Side-chain changes in a nanobody designed against T4 endonuclease II

The starting design was a nanobody of 121 residues that could not be placed with confidence anywhere on its target, endonuclease II from Enterobacteria phage T4. All structures and binding effects described here were computed, and none was measured.

Target sequence: MKEIATEYSFIKYTELELDDNGSIKQLSIPNKYNVIYAIAINDELVYIGKTKNLRKRINYYRTAINRKDKTSDSTKSALIHSALKEGSKVEFYARQCFNLSMTNELGTMTIATIDLEEPLFIKLFNPPWNIQHKKK

Starting nanobody: QVQLQESGGGLVQPGGSLRLSCAASGGTGGTVRMSWVRQAPGEGREWVSSIRRYSGSTFYADSVKGRFTIARDNVKNTLYLLMDSLKSDDTAVYYCAKRVLTIEEGSAYHWGQGTQVTVSS

Folding the sequences together gives this model.
């Protein structure tokens, strides 16, 4: 993970911790917006995602295990809890992204660069928790 | 896909020593634990030892405690089993295994192909 973070400007955002009840502690770090985020377990990359609101996104991972509906978030939340219960280090990294705008005869058009970069990083790293065309 | 390859098995006399190695290739993230498991002829698999990926905490079956040592070299990405004071009862195929957290299975074990250890006089 360290080489990926250095080469591609992923900065450590937080490390998740369990409280005495086995729940993931609430975040106290300032928010980040419009980021590509990376999840690392024991210093190894497992997932690449995008979000407009990083604290909100991480809070979904903290609590989605308690949802009755099985979703991608609830599955990853369960894996994160299992890793922490096994004594693993779980870290979130963030790469800051931006909006790009252009104006022409049709008006102003805006593209969030997280929408462009996420698929490229997933293809580049092929993280084990990103399901990509493994259709069998 | 991760491939695990054991080596270092062989024929030894009772009281002898061996060092087993398990090399990993094509590594993927999500490994939380590594283990040695053995299978004697005509028997089921028997857990031998485990090490946690991050803390390095080690665990041993009572039958090998004090005689076997599990170790890991993070630089070489290699798992070891140091076996001392070998007995005939230790004769088995020894497998290394990794517990990996995956989306598809939740928790999965990846197994090596095994290495034969034979302890005979």
């Amino acid at each position: 993970m360290k080489e990926i973070a250095t080469e591609y400007s992923f900065i450590k955002y937080t490390e998740l911790e369990l409280d005495d009840n086995g729940s993931i502690k609430q975040l106290s770090i300032p928010n980040k917006y419009n980021v590509i985020y990376a999840i690392a377990i024991n210093d190894e990359l497992v997932y690449i995602g995008k979000t407009k609101n990083l604290r909100k996104r991480i809070n979904y991972y903290r609590t989605a295990i308690n949802r009755k509906d099985k979703t991608s978030d609830s599955t990853k939340s369960a894996l994160i809890h299992s890793a922490l219960k096994e004594g693993s280090k779980v870290e979130f990294y963030a790469r800051q992204c931006f909006n790009l705008s252009m104006t022409n005869e049709l008006g102003t058009m805006t593209i969030a660069t997280i929408d462009l970069e996420e698929p490229l990083f997933i293809k580049l790293f092929n993280p084990p928790w990103n399901i990509q065309h493994k259709k069998k | 896909q991760v491939q695990l390859q054991e080596s270092g098995g062989g024929l030894v006399q009772p009281g002898g020593s061996l060092r087993l190695s398990c090399a990993a290739s094509g590594g993927t993230g999500g490994t939380v634990r590594m283990s040695w498991v053995r299978q004697a002829p005509g028997e089921g698999r028997e857990w031998v030892s485990s090490i946690r990926r991050y803390s390095g905490s080690t665990f041993y079956a009572d039958s090998v405690k004090g005689r076997f040592t599990i170790a890991r070299d993070n630089v070489k990405n290699t798992l070891y089993l140091l076996m001392d004071s070998l007995k005939s009862d230790d004769t088995a195929v020894y497998y290394c295994a990794k517990r990996v957290l995956t989306i598809e299975e939740g928790s999965a074990y990846h197994w090596g192909q095994g290495t034969q250890v034979t302890v005979s006089s």

Residues are numbered sequentially along each chain, without an antibody numbering scheme. Each variant was made from the best design so far, called the working design, and compared with it.

The first variant, G29A, added a methyl group in CDR1, the first of the nanobody's three binding loops. Without a reliable pose, Gly29 had no assignable contacts. The prediction suggested that G29A left affinity lower. Ala29 could not be placed either, so contacts offered no explanation.

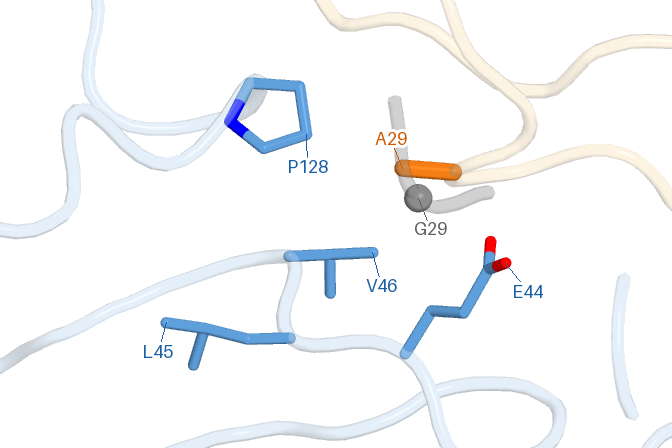
G29A near target Glu44, Leu45, Val46 and Pro128, with the old side chain in gray, the new one in orange and target residues in blue. Here and below, any dashes link polar atoms that lie close in one sampled model; a bond that most other predictions lack is treated as absent in the text.

I103E put a negative charge in place of Ile103, a hydrophobic CDR3 residue with no established partners. If tested, this variant would be expected to come out behind the working design. Its pose remained uncertain, and the isoleucine stayed.

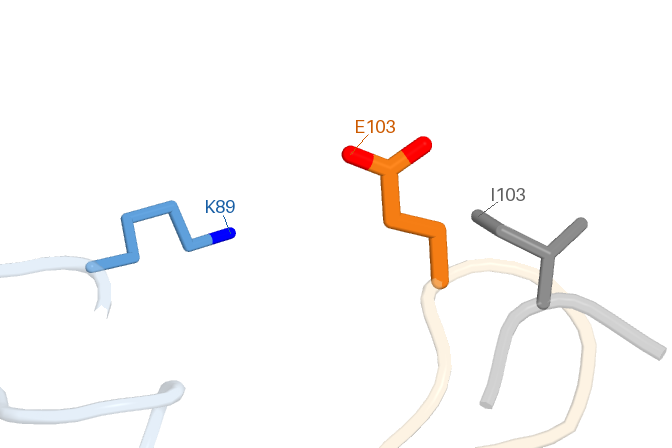
I103E and target Lys89, with the old binder superimposed on the new pose.

L101M exchanged the branched Leu101 of CDR3, likewise unplaced, for a flexible methionine. With this mutation, the binder's predicted hold loosened. No dependable pose emerged to show why.

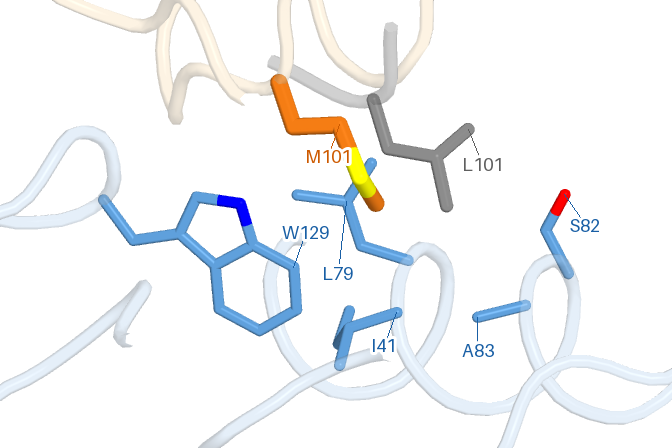
L101M with target Ile41, Leu79, Ser82, Ala83 and Trp129.

V32K introduced a positive charge at Val32 in CDR1, whose contacts were also undefined. By the prediction, it probably impaired binding. Where Lys32 lay was unclear, and the mutation was dropped.

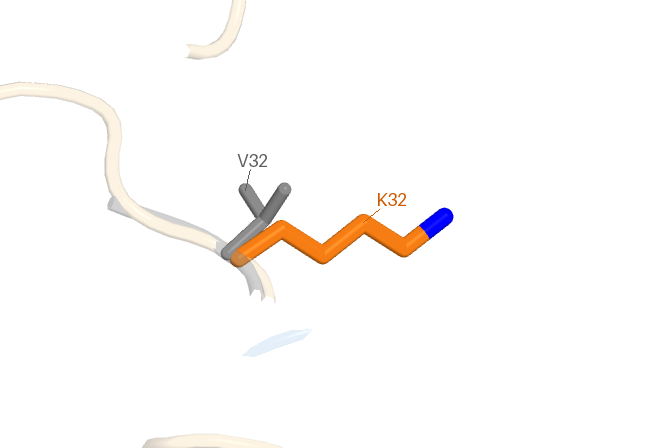
V32K, with the old binder superimposed on the new pose.

V32I instead lengthened the same valine by one carbon. With V32I applied, binding was predicted to be reduced. The pose was still unresolved, and the starting sequence remained the working design.

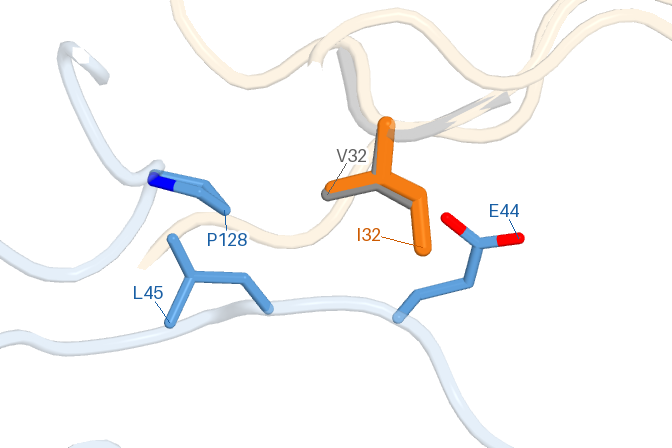
V32I and target Glu44, Leu45 and Pro128, with the old binder overlaid on the new pose.

The next variant combined R99L, T102S and S107P, at three CDR3 positions with no defined contacts. In the computation, the trio appeared to leave affinity higher, and it became the working design. The binder now had a credible pose. Its Leu99 grazed target Glu86, its Ser102 lay just within reach of Leu79 and Trp129, and its Pro107 brushed Leu79 and Ser82. Such light contacts hinted at an effect on loop shape, perhaps through the rigidity of proline, but no single mutation could be credited.

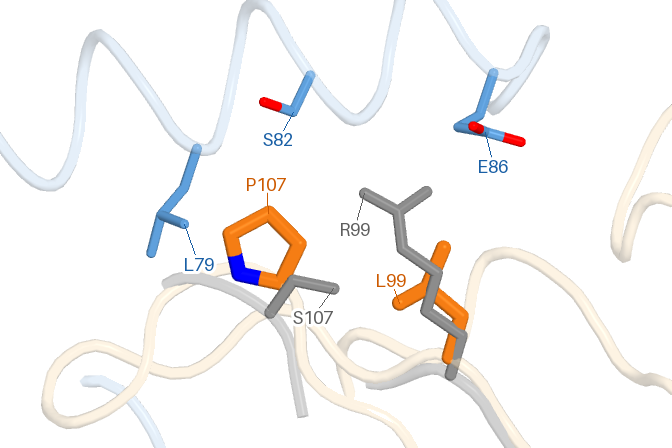
R99L and S107P with target Leu79, Ser82 and Glu86.

G29K, V32N and R52E were then made together. Binder Gly29 had skimmed target Glu44, Val46 and Pro128, Val32 had rested against Ala83 and Glu86, and Arg52 of CDR2 had also leaned on Glu86. In a test, this variant would be expected to fall far behind the working design. It no longer had a reliable pose. Placing a glutamate beside target Glu86 may have caused repulsion, although the other two mutations could also have contributed.

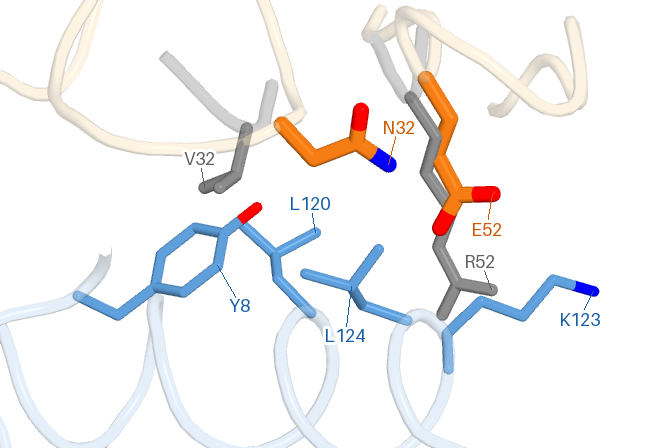
V32N and R52E with target Tyr8, Leu120, Lys123 and Leu124, the old binder overlaid on the new pose.

I103M altered a binder residue that by now sat against target Lys76, Leu79, Trp129 and Ile131. With I103M, the modelled hold on the target tightened, and the mutation was kept. Met103 retained those partners and also reached Ser72 and Thr75. A longer, unbranched side chain seemed better able to fill the space between the target's helix and the loop bearing Trp129.

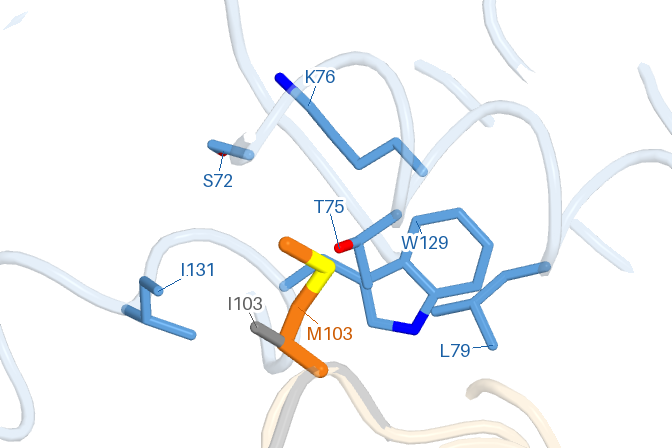
I103M with target Ser72, Thr75, Lys76, Leu79, Trp129 and Ile131.

T31Q, R52N and M103F changed all three loops at once. Binder Thr31 had formed a backbone hydrogen bond to target Asn42, Arg52 had lain against Glu86, and Met103 had occupied the site just described. Judging by the prediction, the combination probably impaired binding severely. The binder could no longer be placed with confidence. A rigid phenyl ring may not have fitted where methionine did, but its effect could not be separated from the others.

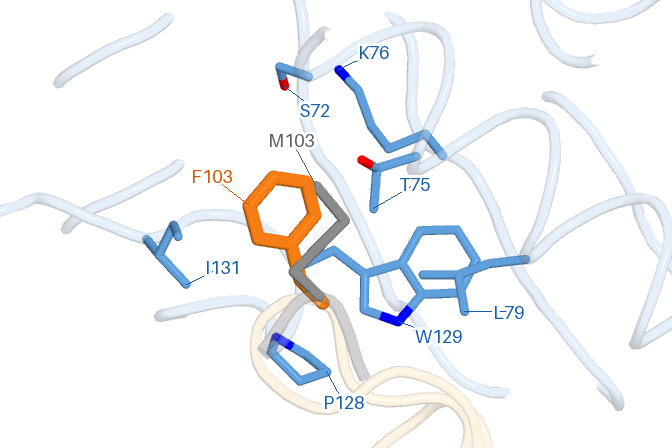
M103F with target Ser72, Thr75, Lys76, Leu79, Pro128, Trp129 and Ile131.

L101I, S102I and M103K replaced consecutive CDR3 residues. Leu101 had pressed against target Leu79, Ser82 and Ala83 and made a backbone hydrogen bond to Trp129. Ser102 had lightly touched Leu79 and Trp129, both also partners of Met103. With these mutations applied, predicted binding was greatly reduced. Again no trustworthy pose remained. Burying a lysine near target Lys76 could have been costly, and two side chains branched close to the backbone could have distorted the loop, but neither cause was isolated.

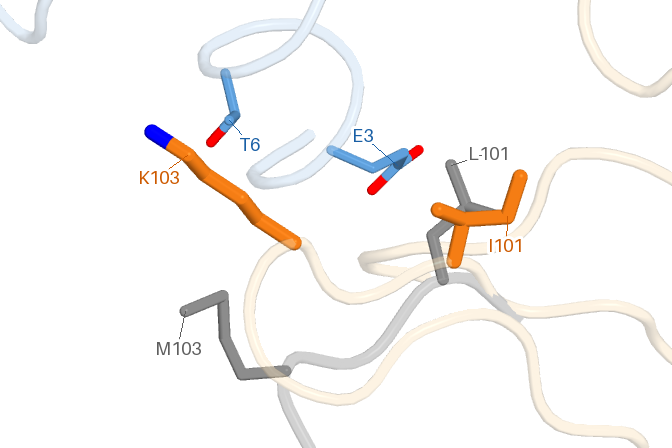
M103K and L101I with target Glu3 and Thr6, the old binder superimposed on the new pose.

V32I was tried again, now with binder Val32 seated against target Ala83 and Glu86. This time it seemed to leave computed affinity about where it was, and valine was retained. Ile32 kept the same partners. Binder Arg52 traded its packing against Glu86 for a salt bridge, while Leu101 lost contact with target Ser82, so gains and losses may have cancelled. The contrast with the earlier V32I variant suggested that the effect depended on the surrounding sequence.

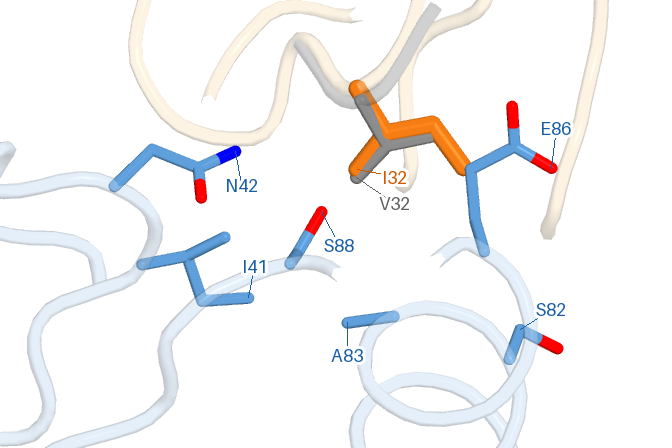
V32I with target Ile41, Asn42, Ser82, Ala83, Glu86 and Ser88.

R52H shortened the CDR2 side chain that rested on target Glu86. If tested, it would be expected to finish slightly behind the working design. His52 formed a hydrogen bond to the backbone of Glu86, but binder Val32 lost its packing against Ala83 and Glu86, as did Tyr54 against target Ser88. The new bond apparently did not quite repay those losses, and arginine stayed.

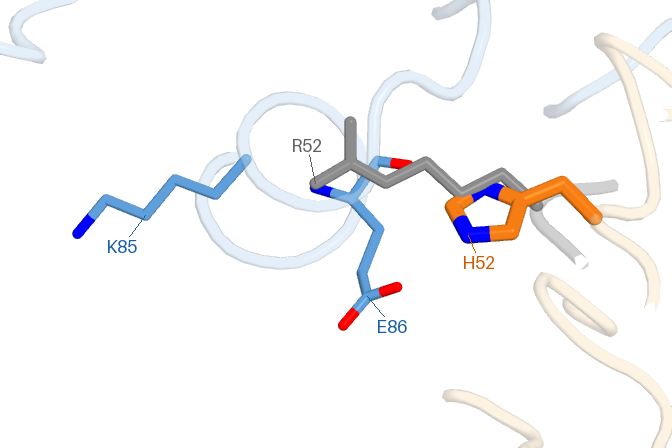
R52H with target Lys85 and Glu86.

G30V gave a side chain to Gly30 in CDR1, which had made only glancing contact with target Glu44 and Val46. With G30V, the predicted hold tightened, and this variant became the working design. Val30 lightly met the target's hydrophobic Ile41, Val46 and Trp129. Elsewhere, binder Arg33 settled against Glu86, and Pro107 against Ala78 and Leu79. Target Asn42 lost its hydrogen bond with Thr31 and its packing with Arg53, and target Ser88 parted from Tyr54. Valine may have helped both by covering a nonpolar patch and by shifting how the loops sat.

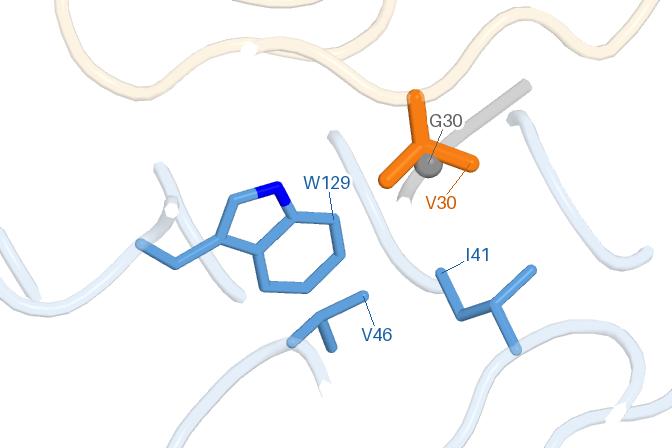
G30V with target Ile41, Val46 and Trp129.

P107M replaced the CDR3 proline that now lay against the target helix at Ala78, Leu79 and Ser82. According to the model, it probably impaired binding, so proline was retained. Met107 only grazed Leu79 and Ser82, and binder Arg33 lost its packing against Glu86, although Val30 and Tyr54 gained closer contacts. The compact ring likely suited the helix surface, or steadied the loop, better than a flexible chain did.

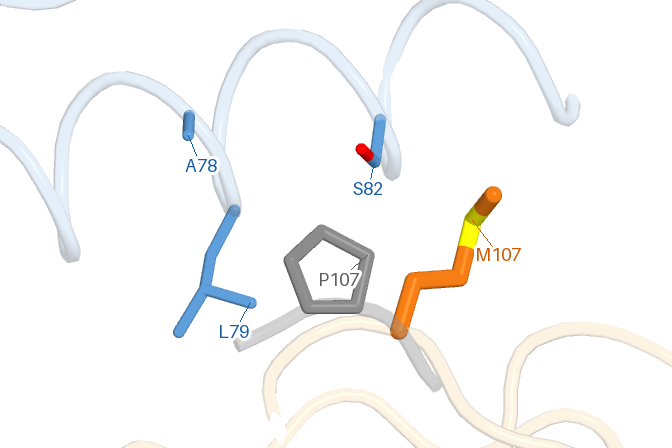
P107M with target Ala78, Leu79 and Ser82.

R53V replaced Arg53 of CDR2, which had formed a salt bridge with target Glu44. With R53V applied, binding was predicted to be enhanced, and the mutation was kept. Val53 itself made no consistent contact with the target. However, binder Arg52 gained a hydrogen bond to the backbone of Lys85 and Tyr54 returned to Ser88, while Pro107 drew away from Ala78. An exposed salt bridge often contributes little, and giving this one up may have let the neighboring residues fit better.

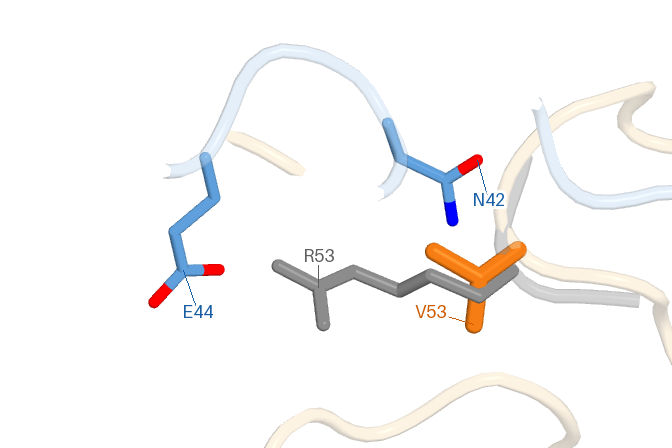
R53V with target Asn42 and Glu44.

This variant was the best of the series, carrying G30V, R53V, R99L, T102S, I103M and S107P. Its predicted binding ranked far above that of the start, and its interface was modelled with moderate confidence.

Final nanobody: QVQLQESGGGLVQPGGSLRLSCAASGGTGVTVRMSWVRQAPGEGREWVSSIRVYSGSTFYADSVKGRFTIARDNVKNTLYLLMDSLKSDDTAVYYCAKLVLSMEEGPAYHWGQGTQVTVSS

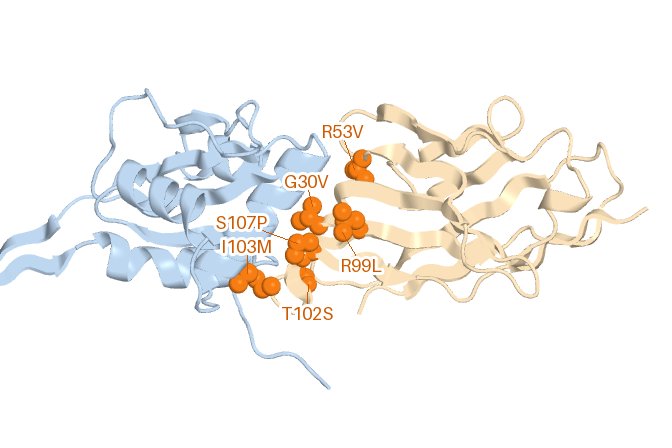
The final complex, with the target in pale blue, the binder in pale orange and the side chains that differ from the start as orange spheres.

Overall, the predictions favored a hydrophobic CDR3 laid against the target's helical face around Leu79 and the nearby Trp129. Position 103 did best with a long, flexible methionine, and position 107 with a compact proline. Leucine at 101 covered target Leu79 and Ala83 and made a backbone hydrogen bond to Trp129. A second group of binder residues surrounded target Glu86: nonpolar Val32 and Leu99, Arg33 with a salt bridge, and Arg52 with hydrogen bonds to the backbone of Lys85 and Glu86. Alongside them, the ring of Tyr54 lay against target Asn42, Ser88 and Lys89. Valine was preferred to glycine at 30, where it came to rest on target Ile41 and Val46, and to arginine at 53.

The predictions disfavored methionine at 107 and, mildly, histidine at 52. They weighed most heavily against combinations that replaced Arg52 with glutamate or asparagine, or Met103 with an aromatic or charged residue, although those mutations were assessed only alongside others.